# Nanobody replacements at the interface with TusB

The target is the sulfurtransferase complex subunit TusB from Methylococcales.

Target sequence: MGVLHLVSRSPGESLALAQCLERAGASDAVLLLEGGVYAAIKDSVLAPKLAGSMQCVTIHALAPDLRARGIAAEEVIAGVVLIEYEGFVELSILHNPIISWS

Starting nanobody, numbered sequentially rather than by an antibody scheme: QVQLQESGGGLVQPGGSLRLSCAASGDTSNIWLTGWYRQAPGHQRELVAVKYLLGYTYYTESVKGRFTISRDNARKMVYLQMNSLKPEDTAVYYCNARVFGGGGPGSGDGAYWGQGTQVTVSS

Co-folded model of the target and the binder:
Amino acid sequence: MGVLHLVSRSPGESLALAQCLERAGASDAVLLLEGGVYAAIKDSVLAPKLAGSMQCVTIHALAPDLRARGIAAEEVIAGVVLIEYEGFVELSILHNPIISWS
Amino acid sequence: QVQLQESGGGLVQPGGSLRLSCAASGDTSNIWLTGWYRQAPGHQRELVAVKYLLGYTYYTESVKGRFTISRDNARKMVYLQMNSLKPEDTAVYYCNARVFGGGGPGSGDGAYWGQGTQVTVSS
Repeated sequence: MGVLHLVSRSPGESLALAQCLERAGASDAVLLLEGGVYAAIKDSVLAPKLAGSMQCVTIHALAPDLRARGIAAEEVIAGVVLIEYEGFVELSILHNPIISWS
Repeated sequence: QVQLQESGGGLVQPGGSLRLSCAASGDTSNIWLTGWYRQAPGHQRELVAVKYLLGYTYYTESVKGRFTISRDNARKMVYLQMNSLKPEDTAVYYCNARVFGGGGPGSGDGAYWGQGTQVTVSS
């Protein structure tokens, strides 16, 4: 089974997402949550790298965390899957191991 | 190891409907995500809808309420029902499947893709 990568820090706070994207394999999934959801905004510093990675890795953002930060779905990079908690549960069941990046 | 073939595309008037079908064959037992993407001329391929193995679904905002993804596991089929079609829905639509273990090197994306079916919405 592929790895589920959790990224909870924004690109302005850490190198977590950049490091994660260098390691993630084609069968892996990435979930942006908490402050990490800022990476999914169209004008974020890692937006080009994230867009490039979507050809190989499924990129997800937790919709409750986007809403909590006032980020509209239209502000999110096209191709990022916006998931609710039910989708997070599915990802956690379907992937092993689960690795946090901070 | 997985082959995907789309069908059901065509020309339709604004406000019309189409149903796209995607037939999966080969070693389909490890599929955990199926979905539809589209690519309009001059644009990058964009996500339209996905369905996870356990039933969770996601739709991109521009199609929410108009498009419905469904799956028939016995027939190894994935469908996209497209209602209230608009000219901006004009694109080549691609079926996609992701498997546990990913794709091979060089093919690079961890996914299998169909060859696409053209949808054109115009009067």

All structures and effects described here come from computation, not from experiment.

## CDR2 and CDR3 around target Glu90 and Leu94

Round 1 combines the binder replacements Leu53Ser in CDR2 and Val99Ala in CDR3. Leu53 rests against target Leu94, while Val99 only grazes target Ser27. The predicted effect is strongly positive, and the variant becomes the parent sequence. Ser53 and Ala99 hardly reach the target, but binder Trp32 gains contact with target Thr58 and Leu91, and binder Tyr52 with Gly87. Binder Leu54 loses a backbone hydrogen bond to target Glu90. Smaller side chains may let the aromatic rings settle closer, although neither replacement can be credited alone.

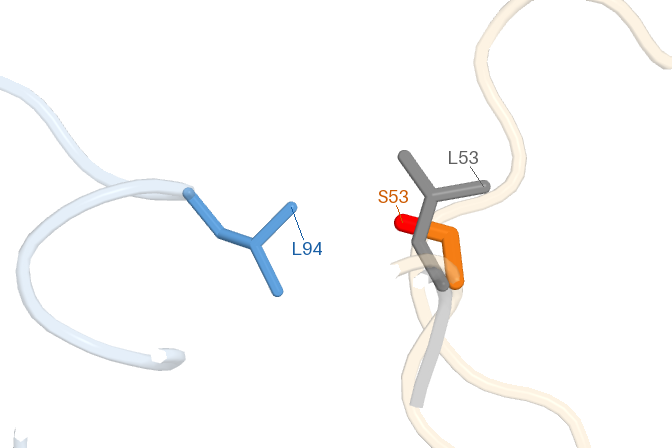
Leu53Ser beside target Leu94, with the old side chain gray, the new one orange and the target's residues blue. Dashes in these pictures mark polar contacts in a single prediction; the text goes by what most predictions agree on, which may be fewer bonds.

Round 2 introduces Leu54Val in CDR2, where the leucine lies against the helical target residues Glu90, Ile93 and Leu94. The predicted effect is strongly negative. No reliable complex emerges, perhaps because the shorter, β-branched valine cannot span this patch.

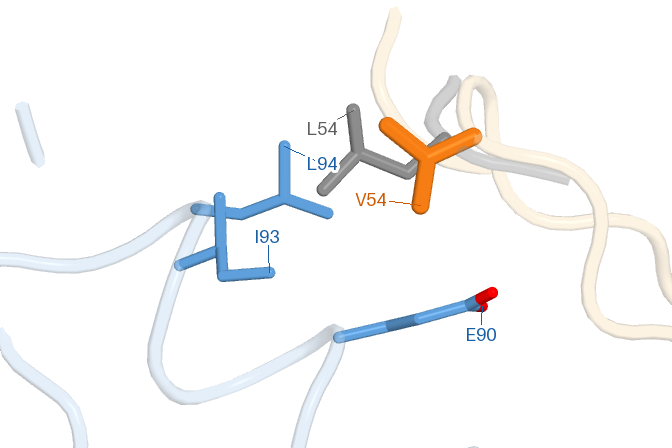
Leu54Val with target Glu90, Ile93 and Leu94.

Round 3 tests Leu54Tyr, exchanging the same helix-facing leucine for an aromatic residue. Again the predicted effect is large and negative. The binder cannot be placed with confidence. Since both a smaller and a larger residue fare badly, the site probably depends on leucine's shape.

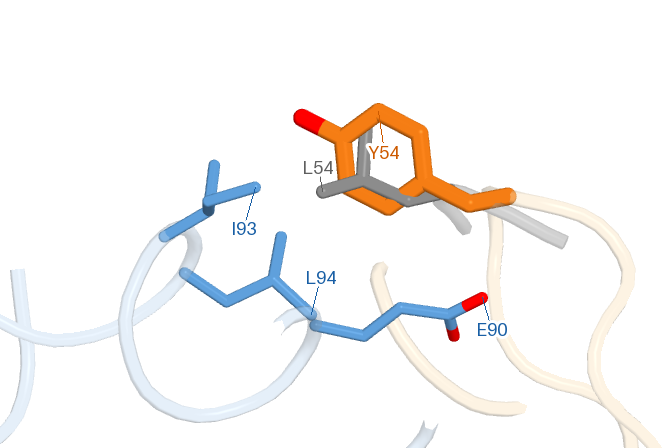
Leu54Tyr with target Glu90, Ile93 and Leu94.

In round 4, Gly55Lys adds a side chain to a CDR2 residue whose backbone hydrogen-bonds to target Glu90. A strongly negative effect is predicted. The binding mode becomes uncertain despite the nearby acidic residues, suggesting that loop geometry matters more here than complementary charge.

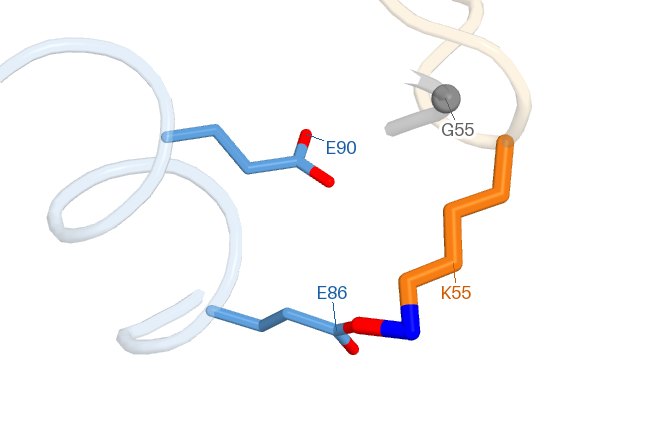
Gly55Lys with target Glu86 and Glu90.

Round 5 makes Phe100Leu in CDR3, where the ring covers target Met1, Gly2 and Leu94. The predicted effect is strongly negative. Leu100 only brushes target Gly2, Ser27, Leu94 and His95, and binder Tyr52 loses its contact with Leu94. Leucine apparently lacks the breadth to bridge the target's N-terminus and helix.

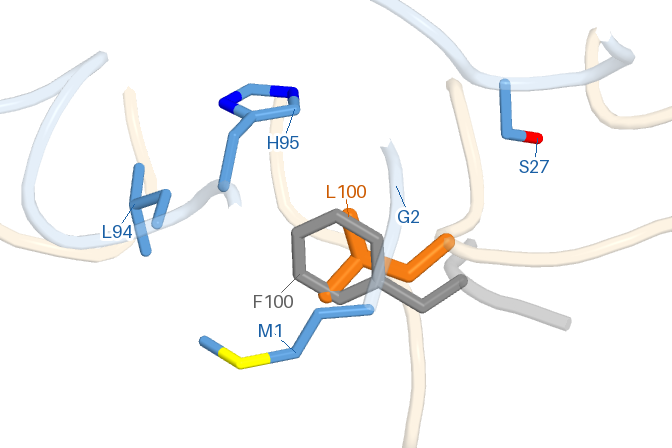
Phe100Leu with target Met1, Gly2, Ser27, Leu94 and His95.

Round 6 applies Gly55Ile to the glycine bonded to target Glu90. The effect is predicted to be strongly negative. No dependable pose results, possibly because the turn cannot accommodate a side chain.

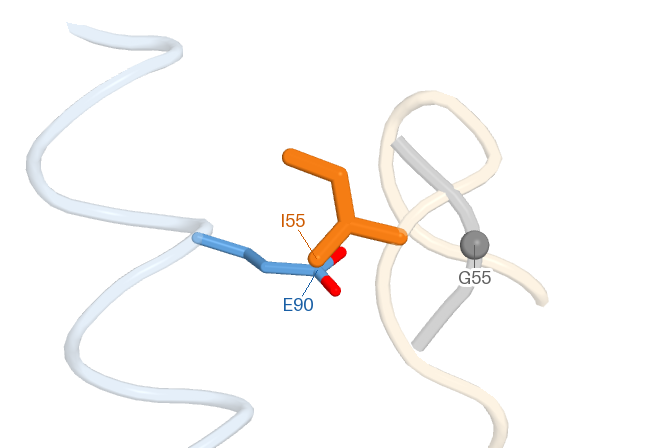
Gly55Ile near target Glu90, with the variant superimposed on the parent's pose.

Round 7 introduces Tyr56Asp in CDR2. The tyrosine lies across target Ile83, Glu86, Gly87 and Glu90, hydrogen-bonds to the Glu84 backbone, and bonds through its own backbone to Glu90. The predicted effect is strongly negative. The complex is no longer well defined, plausibly because aspartate removes the ring and brings negative charge to an acidic surface.

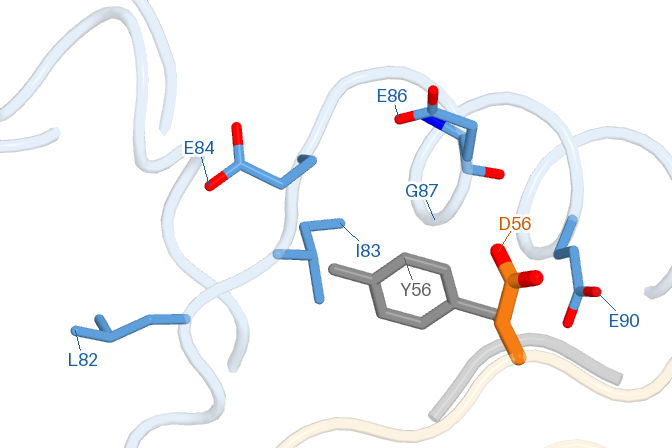
Tyr56Asp with target Leu82, Ile83, Glu84, Glu86, Gly87 and Glu90.

In round 8, Gly55Ser places a small polar residue at the backbone contact with target Glu90. This too has a large negative predicted effect. The binder's placement is again unreliable. The shared result for lysine, isoleucine and serine suggests a backbone conformation, or a tight space, suited to glycine.

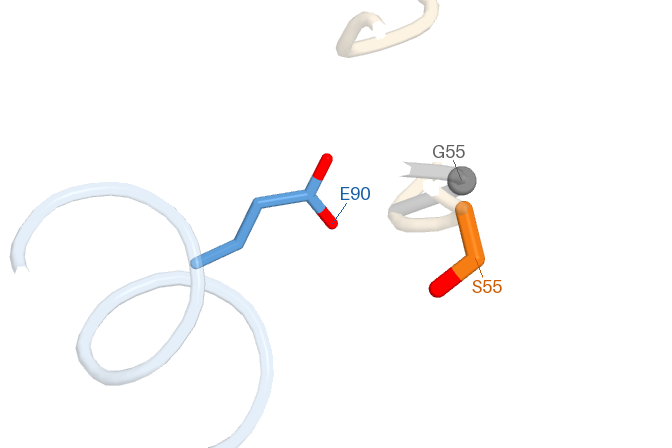
Gly55Ser with target Glu90.

## The margins of CDR3 and CDR1

Round 9 makes Ala111Asn in CDR3, where alanine has no consistent target contact. The predicted effect is positive, and the replacement joins the parent sequence. Asn111 hydrogen-bonds to the backbone of target Gln55. Its amide probably reaches a polar partner that alanine's methyl group cannot use.

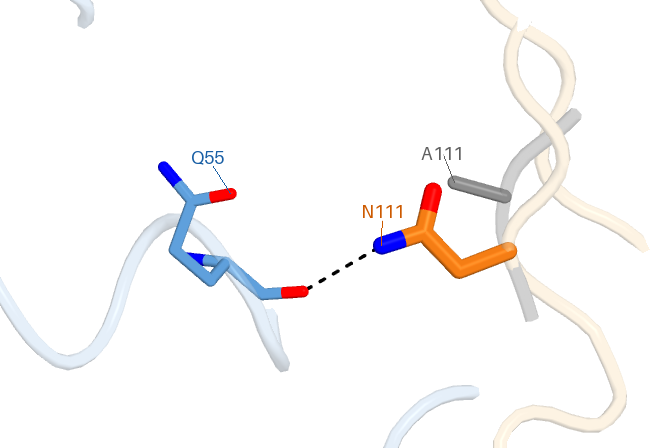
Ala111Asn with target Gln55.

Round 10 tests Thr34Val in CDR1, another position without a persistent target contact. Here the predicted effect is negative. Valine does not engage the target either, so the contacts leave the result unexplained.

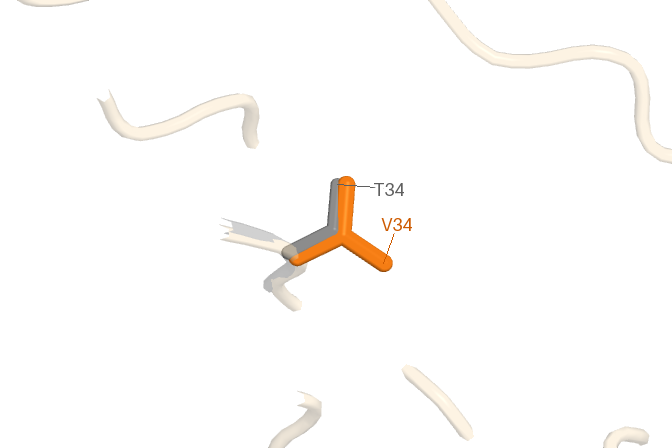
Thr34Val, with no target residue close enough to be drawn.

## The CDR2 tyrosines and accompanying positions

Round 11 applies Tyr56Leu to the ring that covers target Ile83, Glu86, Gly87 and Glu90 and bonds to the Glu84 backbone. The predicted effect is strongly negative. Leucine keeps contact with Glu86 and Glu90, including the backbone bond, but loses the rest. Binder Tyr52 also stops packing against target His60 and Gly87, and binder Gly55 loses its bond to Glu90. Because an uncharged replacement also fares badly, tyrosine's ring and hydroxyl probably help seat the whole loop.

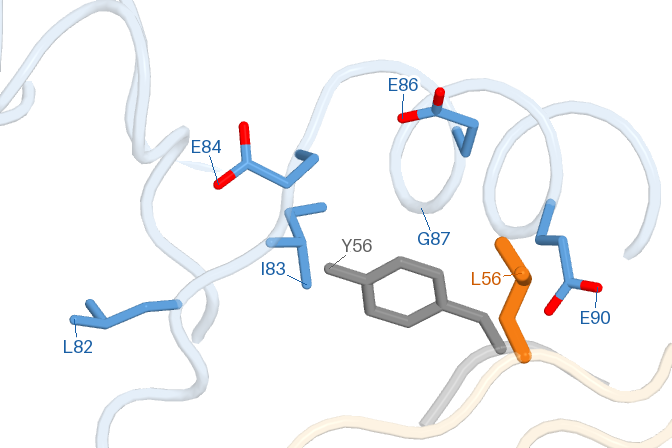
Tyr56Leu with target Leu82, Ile83, Glu84, Glu86, Gly87 and Glu90.

Round 12 pairs Leu54Trp with Tyr56Ile, changing residues that together touch the target between Ile83 and Leu94. A large negative effect is predicted. No trustworthy pose is found. The contributions cannot be separated, though both positions have already proved sensitive.

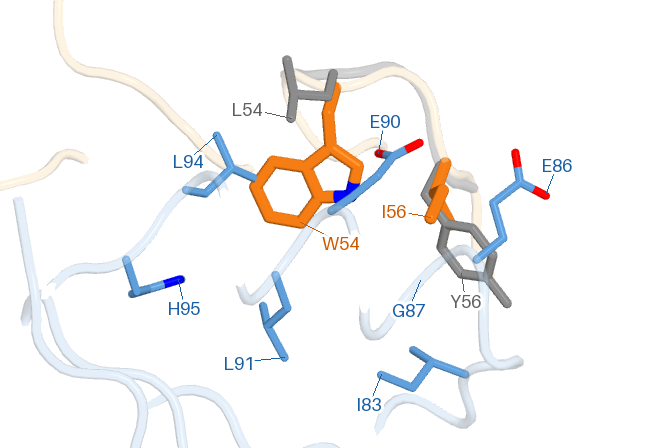
Leu54Trp and Tyr56Ile overlaid on the parent's pose, with target residues including Ile83, Glu86, Glu90 and Leu94.

Round 13 combines Tyr52Phe and Gly55Gln. Tyr52 hydrogen-bonds to target His60 and sits against it, Gly87, Glu90, Leu91 and Leu94, while Gly55 bonds to Glu90. The predicted effect is strongly negative. The arrangement of the complex is uncertain. Phenylalanine lacks the hydroxyl for the His60 bond, but losing glycine could alone account for the result.

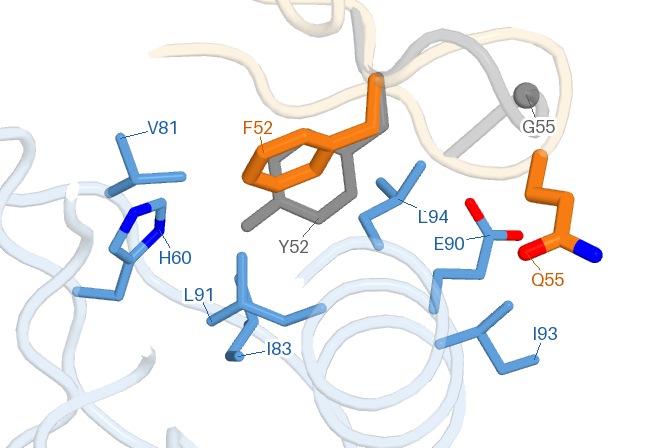
Tyr52Phe and Gly55Gln overlaid on the parent's pose, with target residues including His60, Glu90, Leu91 and Leu94.

Round 14 joins Tyr58Trp in CDR2 with Asn111Trp in CDR3. Tyr58 leans on target Val81 and Leu82, and Asn111 bonds to the Gln55 backbone. Together they have a strongly negative predicted effect. Trp58 keeps the same partners, while Trp111 bonds instead to the target Ala26 backbone and lies along Gln55, Cys56 and Val57. Binder Glu61 gains contact with target Ala73, and binder Arg98 gains a hydrogen bond to Thr58. However, binder Trp32 leaves target Leu91, and framework Leu47 leaves target Gly79 and Val81. The added bulk may shift the binder, trading established packing for less useful contacts.

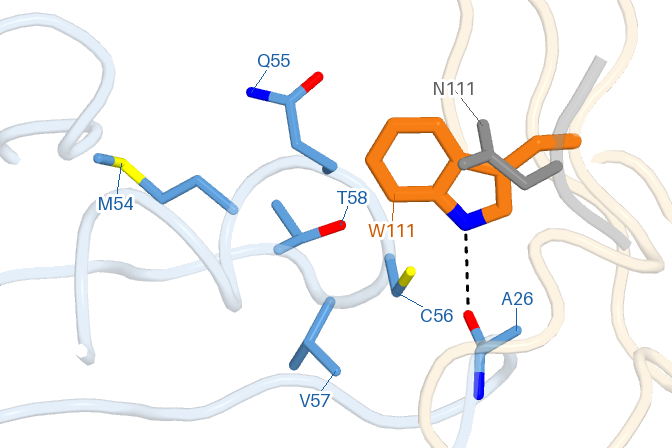
Asn111Trp with target Ala26 and Met54 through Thr58.

## CDR3 and CDR1 near target Met54 to Thr58

Round 15 makes Arg98Leu in CDR3. The arginine hydrogen-bonds to the backbone of target Met54 and Cys56 and rests on Thr58. The predicted effect is large and negative. Leucine retains only the Thr58 contact, which implies that arginine's polar tip supplies much of its value.

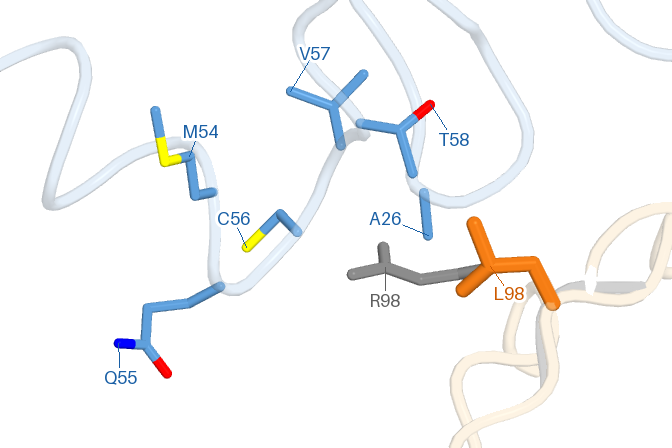
Arg98Leu with target Ala26 and Met54 through Thr58.

Round 16 introduces Gly108Ser at a CDR3 position with no stable target contact. A positive effect is predicted, and the variant becomes the parent sequence. Ser108 only skims target Gln55, but binder Gly103 forms a backbone-to-backbone hydrogen bond with Ala26. Binder Pro105 also meets target Arg23, and binder Trp32 reaches Ala29. Serine may act indirectly, biasing this glycine-rich loop toward a shape that fits the target.

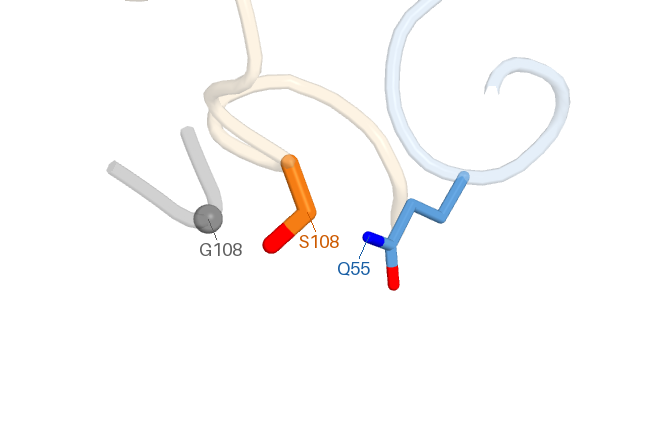
Gly108Ser near target Gln55, with the earlier binder superimposed on the new pose.

Round 17 tests Trp32Met in CDR1, where the indole nestles among target Ala29, Thr58, Leu91 and His95. The predicted effect is strongly negative. No convincing complex is modelled, probably because a narrow, flexible side chain cannot fill the space between the target's strands and helix.

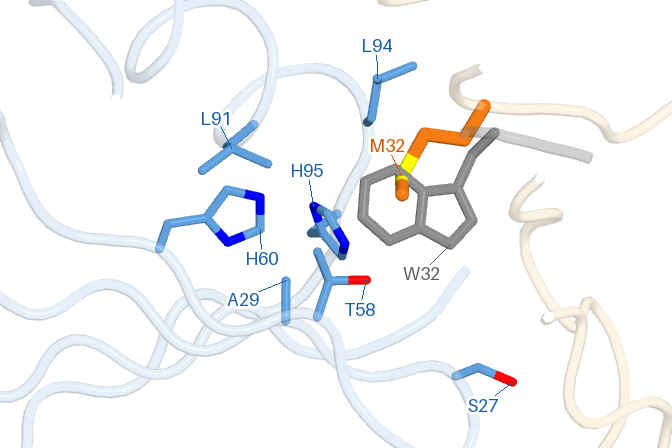
Trp32Met with target residues including Ala29, Thr58, Leu91 and His95.

## The interface as a whole

The best design is the parent sequence from round 16, carrying Leu53Ser, Val99Ala, Gly108Ser and Ala111Asn. Their combined predicted effect relative to the start is strongly positive, and the interface is modelled with confidence.

Final sequence: QVQLQESGGGLVQPGGSLRLSCAASGDTSNIWLTGWYRQAPGHQRELVAVKYSLGYTYYTESVKGRFTISRDNARKMVYLQMNSLKPEDTAVYYCNARAFGGGGPGSSDGNYWGQGTQVTVSS

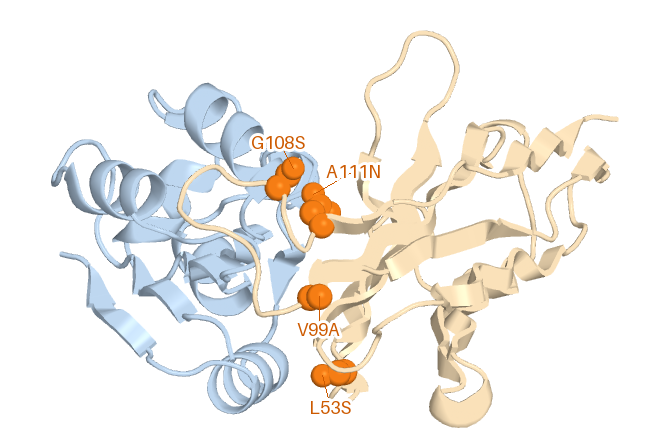
The final complex, with the target pale blue, the binder pale orange and side chains that differ from the start as orange spheres.

The predictions favor a binder that covers the target helix from Glu86 to Leu94 with closely fitting side chains: leucine at binder position 54 and tyrosine at 56, with glycine between them. They also favor broad aromatic rings at 32 and 100, and arginine at 98 to reach the target backbone. Binder Leu47, Tyr52 and Tyr58 contact the adjoining surface, although none is tested alone.

Predicted gains lie around this core, in smaller residues at 53 and 99 taken together, serine at 108, and a hydrogen-bonding asparagine at 111. The predictions disfavor adding a side chain at 55, resizing Leu54, removing the rings at 32, 56 or 100, putting aliphatic residues at 34 or 98, and placing tryptophan at both 58 and 111.